Student: How can a binder grip a surface where nonpolar side chains sit among many positive charges? That is the problem at this site on a blue (type 1) copper domain-containing protein from Alphaproteobacteria.

The target sequence: MLQRYYIKDRISEELQVEMLEMSYSPEILYSEVGDKIIWPKSKGHNVEFIAGPTGFSPPKRSKMNKQFDVVLDIPGVYYYWCTPHKGTGMIGLIVVGKDISNKNEISNAKAVGKSKKKLAGLIEKLND

The starting design, an 89-residue minibinder: MSEEEREFLEDFQEFQGEPPIDPREMSLEELREERDDLADYIPKLERKLERARRAGDDPDAEEDLIIVLYQLKYMFRQVEEELERRESQ

Co-folded model of the target and the binder:
């Protein structure tokens, strides 16, 4: 259970990531601990978490064509992709709590096809 | 086949030790739902690919459809093989 005084100054939010034809929007989502992240259903797409901060246990890969939602309670950088579209570069990052301390571990995570260059590019954007 | 498509397939073969889904972790209901969803979606994308090839005006879109179809068909085979395995028990 979250400590009340840590949440008192901020209302938990519901954030949406759209699943477009070959991409997530936004490709990098900034959230806080306690926020609910929602991927509305979109035909041919799902969410599969690949890596995250120490202690993160990835959820089961989401079913294709269905809404998926999650609350990420460990600060850090998380990396996910669309299972059938991973080779075309359909990946995304989530930064929880403005914590990018694990970005190097994420940059070394598994990537295939066009996701290799895309992941490197998204990690670079975290430094701005 | 384009050079980019060939490179993807070579990377995908190298990635074979981690299949895109693990059907042995799925319930029978989940397997049937996934099979039905893939059986519906794959022909729709195949028709889209055929139209893209006939038009011939967007080779990047054609390549992306080939890559996605390869992945979806691999997923479909994995689900079908697991369903057959459970039916043989």
């Amino acid at each position: 259970m979250l400590q009340r005084y840590y949440i008192k100054d901020r209302i938990s939010e519901e954030l949406q990531v759209e699943m477009l034809e070959m991409s997530y929007s936004p490709e990098i989502l900034y959230s806080e601990v306690g926020d609910k992240i929602i991927w509305p259903k979109s035909k041919g797409h799902n969410v599969e978490f690949i890596a995250g901060p120490t202690g993160f246990s990835p959820p089961k890969r989401s079913k294709m064509n269905k809404q998926f939602d999650v609350v990420l309670d460990i600060p850090g950088v998380y990396y996910y992709w669309c299972t059938p579209h991973k080779g075309t570069g359909m990946i995304g990052l989530i930064v929880v709590g403005k914590d990018i301390s694990n970005k190097n571990e994420i940059s070394n995570a598994k990537a295939v096809g066009k996701s290799k260059k895309k992941l490197a590019g998204l990690i670079e954007k975290l430094n701005d | 086949m384009s050079e980019e498509e060939r490179e993807f397939l070579e990377d995908f073969q190298e990635f074979q030790g981690e299949p895109p889904i693990d059907p042995r972790e799925m319930s029978l209901e989940e397997l049937r739902e996934e099979r039905d969803d893939l059986a519906d979606y794959i022909p729709k994308l195949e028709r889209k690919l055929e139209r893209a090839r006939r038009a011939g005006d967007d080779p990047d879109a054609e390549e992306d459809l080939i890559i996605v179809l390869y992945q979806l068909k691999y997923m479909f085979r994995q689900v079908e093989e697991e369903l057959e395995r459970r039916e043989s028990q």

Tutor: The binder's third helix lies across the target's T83 to T88, while its second helix faces loops rich in lysine. All structures and outcomes here are computed predictions, and none is a laboratory measurement.

Student: What happens with M to L at binder position 75?

Tutor: The predicted effect is strongly negative. M75, in the third helix, rests against the target's T83 and P84, and with leucine no reliable binding arrangement emerges. The shorter, branched side chain may fit this spot less well than flexible methionine.

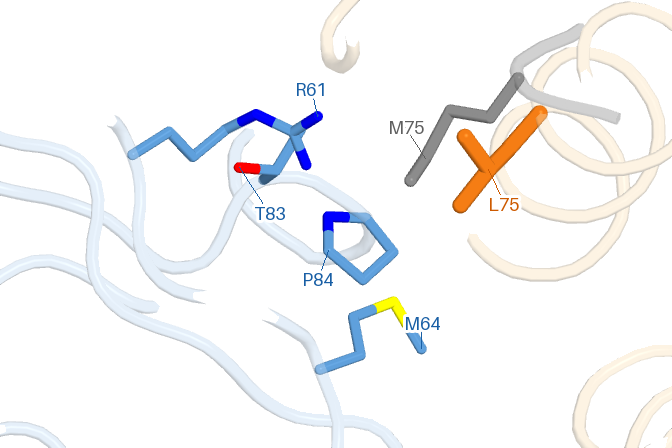
M to L at position 75 near target T83 and P84, with the old side chain gray, the new one orange and target residues blue. Only one of the repeated predictions is pictured each time, with dashes for its possible hydrogen bonds; the description keeps to bonds found in a majority of the models.

Student: And Y to H at position 41, with D to V at position 64?

Tutor: This pair is predicted to be very harmful, leaving the binder's placement uncertain. In the starting design, Y41 of the second helix covers target K43 and G44, while D64 of the third touches target T88 and forms a salt bridge with K114. Losing either the larger ring or the charge could be responsible.

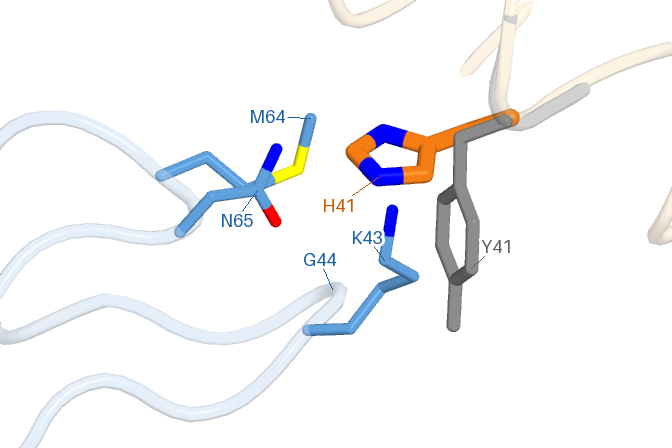
Y to H at position 41, overlaid on the earlier pose, near target K43 and G44.

Student: What about V to S at position 68?

Tutor: Its predicted effect is negative. V68, in the third helix, nestles against target M22 and H85. Serine makes a hydrogen bond to H85, which apparently does not make up for the lost nonpolar contact.

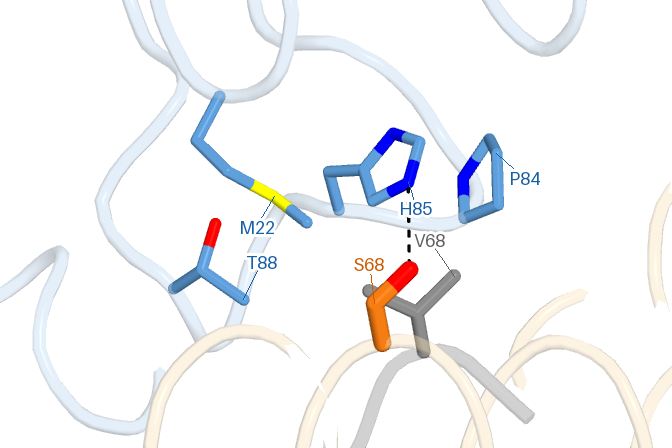
V to S at position 68 near target M22 and H85.

Student: How does D to G at position 37 fare?

Tutor: It is predicted to be harmful. D37 only grazes target M64 and N65, and glycine just brushes N65, but the salt bridge from binder E33 to target K66 disappears. Glycine may loosen the second helix, which carries both positions.

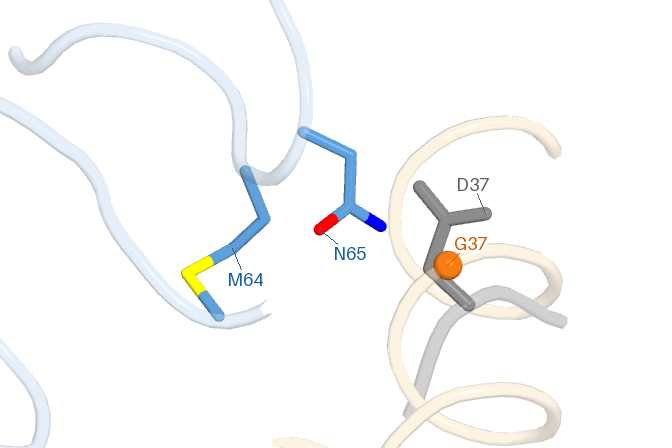
D to G at position 37 near target M64 and N65.

Student: What of E to W at position 30 and V to W at position 68?

Tutor: Together they have a large negative predicted effect, with no dependable pose. The second helix gives up E30, which pairs with target K60 and K63, and a bulky ring replaces the valine beside target M22 and H85. Lost attraction and crowding are both plausible causes.

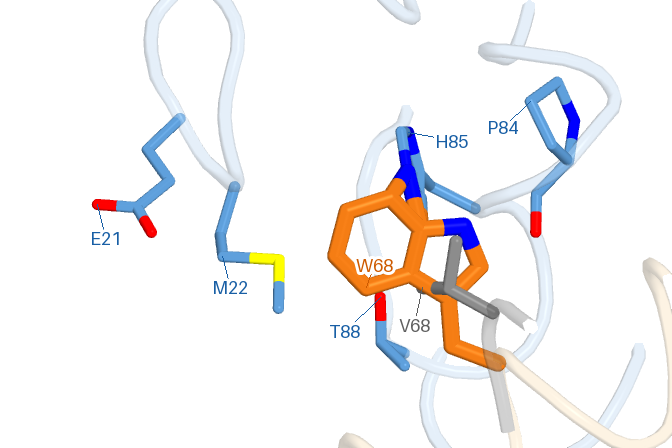
V to W at position 68 near target M22, P84 and H85.

Student: And I to R at position 21?

Tutor: That replacement is predicted to be very harmful. I21, in a binder loop, leans on target R61, and the variant has no convincing bound position. Putting one arginine beside another probably trades a nonpolar contact for repulsion.

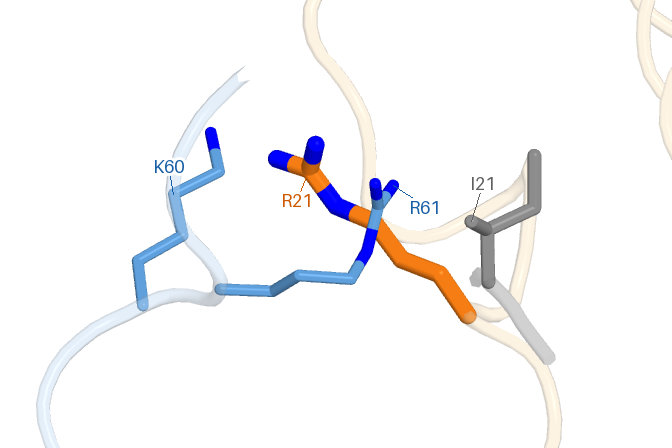
I to R at position 21, overlaid on the earlier pose, near target K60 and R61.

Student: What does Q to M at position 71 do?

Tutor: The predicted effect is positive, making this the best design so far. Glutamine at this third-helix position touches target P84, and methionine reaches K86 as well. Its flexible nonpolar chain probably suits the proline ring and the lysine's hydrocarbon stem. Binder E30 stops resting on target K63, but the design gains overall.

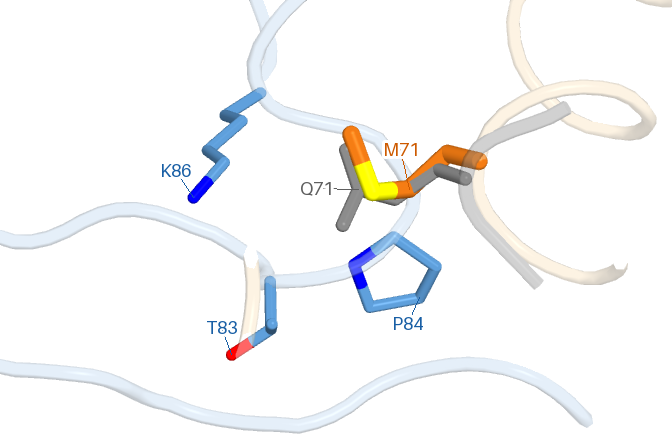
Q to M at position 71 near target P84 and K86.

Student: With M71 carried forward, what about D to T at position 11 and Y to N at position 41?

Tutor: The predicted effect is strongly negative, and the binder cannot be placed reliably. By now D11, in the first helix, only skims target G113, whereas Y41 still covers target K43 and G44. That casts suspicion on losing the tyrosine, though the trial does not isolate it.

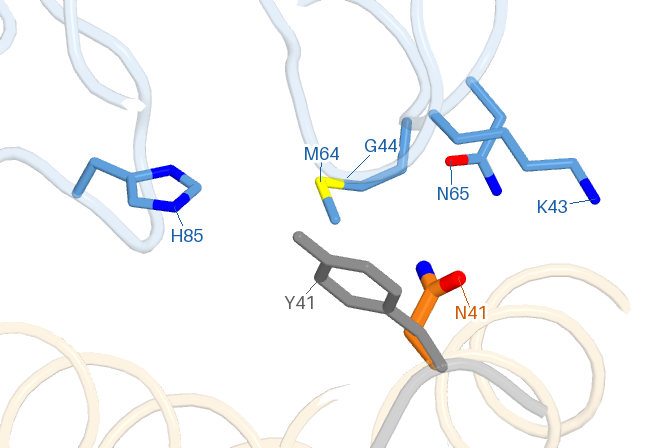
Y to N at position 41 near target K43 and G44.

Student: And F to E at position 15, with F to L at position 76?

Tutor: These are predicted to be very helpful, and both join the best design so far. F15, in the first helix, touches target V112. Glutamate keeps that contact, hydrogen bonds to the target's G113 backbone, and lies along K116 in a salt bridge. Binder F12 also gains contact with target G87, and binder Q16 a hydrogen bond to target K86. Position 76, in the third helix, has no lasting contact before or after, so E15 offers the visible explanation, but the credit belongs to the pair.

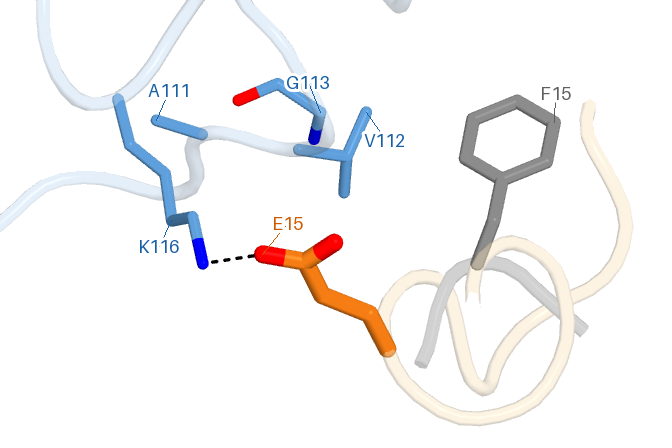
F to E at position 15, with the old binder overlaid on the new pose, near target V112, G113 and K116.

Student: What follows from E to D at position 34 and M to F at position 71?

Tutor: A large negative effect is predicted. In the second helix, D34 keeps the salt bridge to target R61 and adds one to K63, while F71 still meets target P84 and K86. However, binder E15 leaves target V112, and Q16 loses its hydrogen bond to target K86. The shorter acid or the rigid ring may shift how the binder sits.

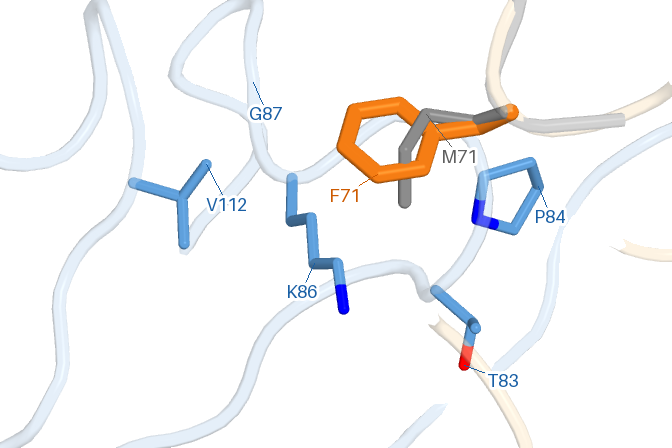
M to F at position 71 near target P84, K86 and V112.

Student: How about M to E at position 26?

Tutor: It is predicted to be helpful, and E26 enters the best design so far. Methionine in this loop hardly reaches target R61, whereas glutamate forms a salt bridge with it, a likely benefit beside such a basic loop. Meanwhile, target K63 regains contact with binder E30 and loses a salt bridge to binder E33.

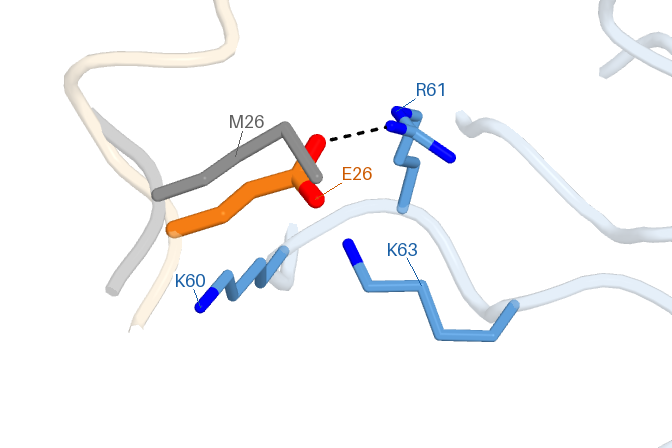
M to E at position 26 near target K60, R61 and K63.

Student: And L to I at position 38, with A to R at position 61?

Tutor: The pair is predicted to be harmless but no improvement, so neither is kept. Both side chains at position 38, in the second helix, contact target M64. The new third-helix arginine pairs with target E21, where alanine had no steady partner. Binder Y41 gains contact with target M64 while Q16 stops lying against target K86, so gains and losses may cancel.

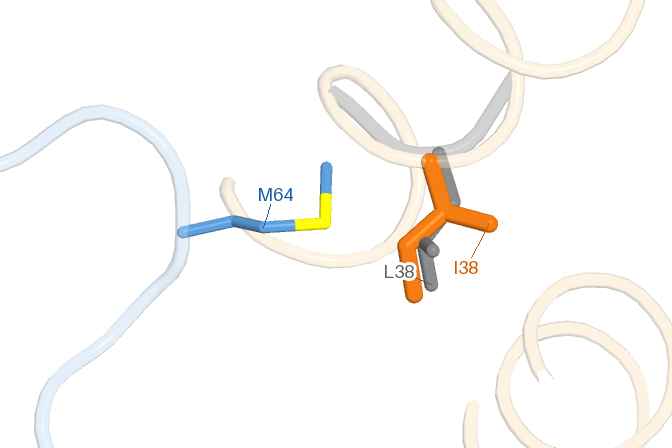
L to I at position 38 near target M64.

Student: What about E to W at position 15 and E to S at position 33?

Tutor: Their predicted effect is negative. Tryptophan spreads over target G87, V112 and G113 but gives up the K116 salt bridge and the G113 hydrogen bond. Serine drops the bridge to target K66, and binder F12 and Q16 lose contacts too. A larger nonpolar surface seems a poor exchange for these interactions.

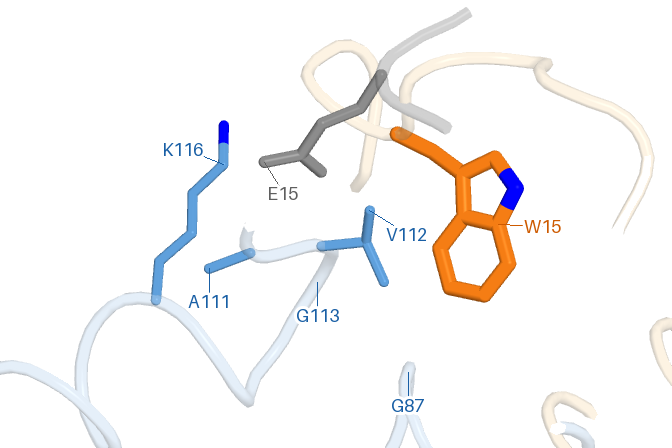
E to W at position 15 near target G87, V112, G113 and K116.

Student: What does E to D at position 25 change?

Tutor: The predicted effect is neutral, so E25 stays. This loop residue goes from brushing target K60 to making a backbone hydrogen bond with it, without evident benefit.

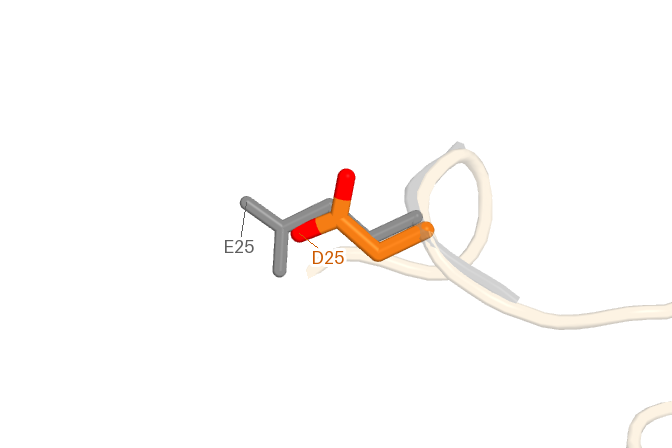
E to D at position 25, with no target residue close enough to draw.

Student: And I to F at position 21, with K to R at position 48?

Tutor: They are predicted to be very harmful. F21 still meets target R61, and R48 in the second helix preserves the salt bridge to target E21. The losses lie elsewhere: binder F12 and E15 leave target V112, and E15 loses its hydrogen bond to G113. Perhaps the added bulk displaces the first helix.

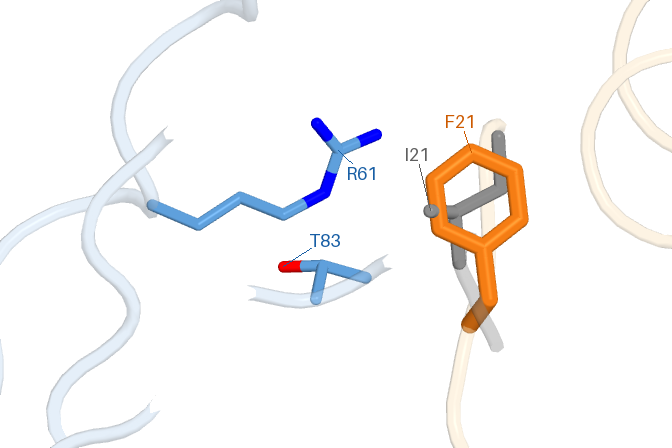
I to F at position 21 near target R61 and T83.

Student: How does P to Y at position 19 turn out?

Tutor: Its predicted effect is strongly negative, although neither loop residue holds on to the target. Binder Q16 loses its hydrogen bonds to target K86 and K110, and M71 slips off K86. Proline restricts the backbone, so it may set a loop shape that supports these contacts.

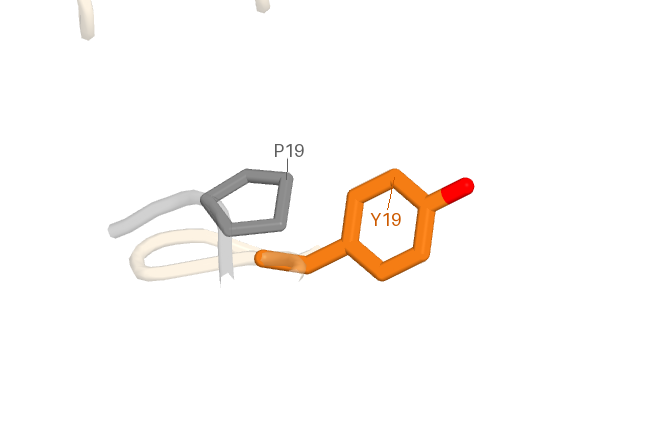
P to Y at position 19, with no target residue close enough to draw.

Student: What of Q to E at position 16 and E to K at position 33?

Tutor: This combination is predicted to be harmful. E16 forms a salt bridge with target K86 in place of glutamine's close contact and hydrogen bonds. K33 cannot pair with target K66 and may repel it. Binder F12 and E15 also lose contact with target V112, so one new charge pair comes with broader losses.

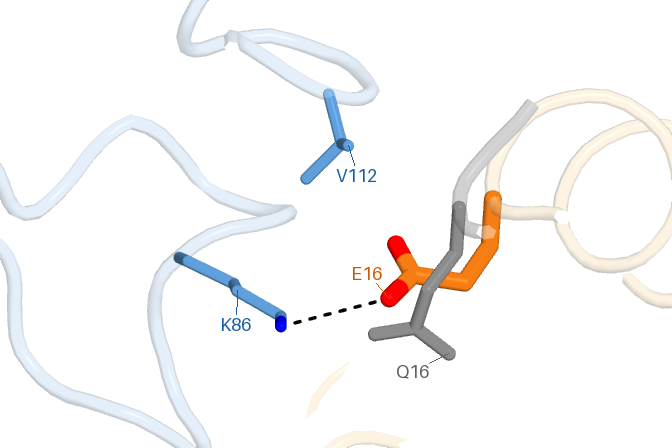
Q to E at position 16 near target K86 and V112.

Student: And V to Y at position 68, with M to W at position 71?

Tutor: A strongly negative effect is predicted. Y68 leaves target M22, touches P84 and H85, and hydrogen bonds to the G44 backbone, while W71 stays on target P84 and K86. Despite gains elsewhere, binder F12 loses target G87, and E15 loses V112 and its hydrogen bond to G113. Large central rings may wedge the first helix away.

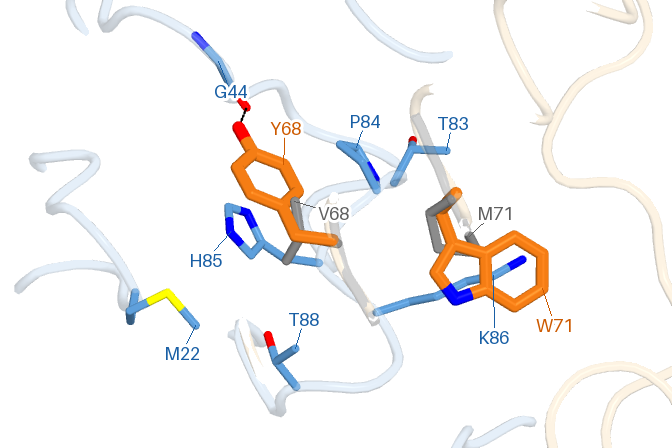
V to Y at position 68 and M to W at position 71 near target G44, P84, H85 and K86.

Student: What about E to L at position 30 and E to D at position 34?

Tutor: These are predicted to be very harmful. Leucine loses the salt bridge to target K60 and scarcely reaches K63, while the acid at 34 switches from target R61 to K63. Binder E63 gains a bridge to target K114, but M71 leaves target K86 and M75 leaves T83. Both charge and reach may matter beside this basic loop.

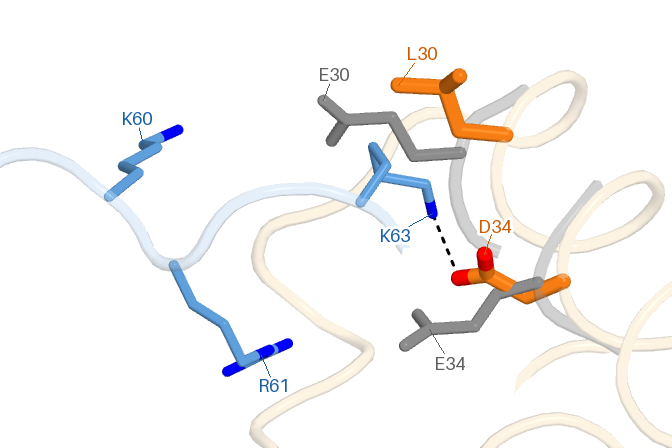
E to L at position 30 and E to D at position 34 near target K60, R61 and K63.

Student: Which design is best overall?

Tutor: It combines Q to M at position 71, F to E at position 15, F to L at position 76 and M to E at position 26. The predicted effect relative to the start is strongly positive, and the interface is modelled with confidence.

Its sequence: MSEEEREFLEDFQEEQGEPPIDPREESLEELREERDDLADYIPKLERKLERARRAGDDPDAEEDLIIVLYMLKYMLRQVEEELERRESQ

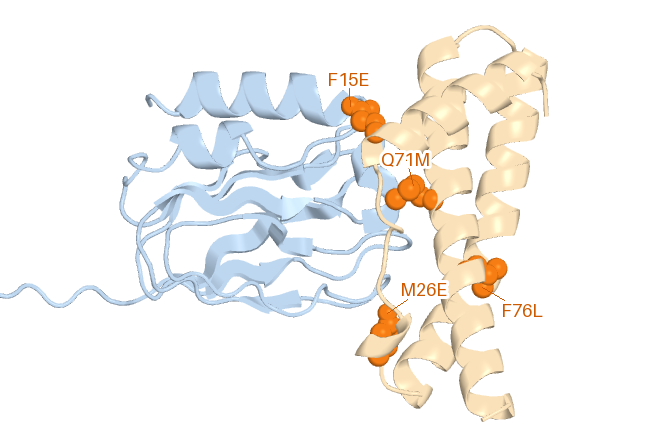
The final complex, with the target pale blue, the binder pale orange and side chains that differ from the start as orange spheres.

Student: So what does this target want from a binder?

Tutor: The predictions favor a nonpolar centre of moderate bulk: compact V68 against target M22 and H85, and flexible M71 and M75 around target P84, supported by binder I67 and L72. Nearby, they favor keeping binder Y41 over target K43 and G44, and I21 against target R61, while leucine or isoleucine at 38 appears to suit target M64.

Around that centre, they favor acids that reach the target's basic side chains: binder E15 to K116, E26 and E34 to R61, E30 to K60, E33 to K66 and D64 to K114. Binder F12 and Q16 add nonpolar contact and hydrogen bonds from the first helix. Many of these preferences rest on paired replacements or contacts alone, so they are less certain.

The predictions argue against serine at 68, leucine at 75, arginine at 21 and, with less direct evidence, large rings at 68 or 71. They also favor keeping P19 and avoiding glycine at 37, probably because residues with little target contact can still hold the interface in shape.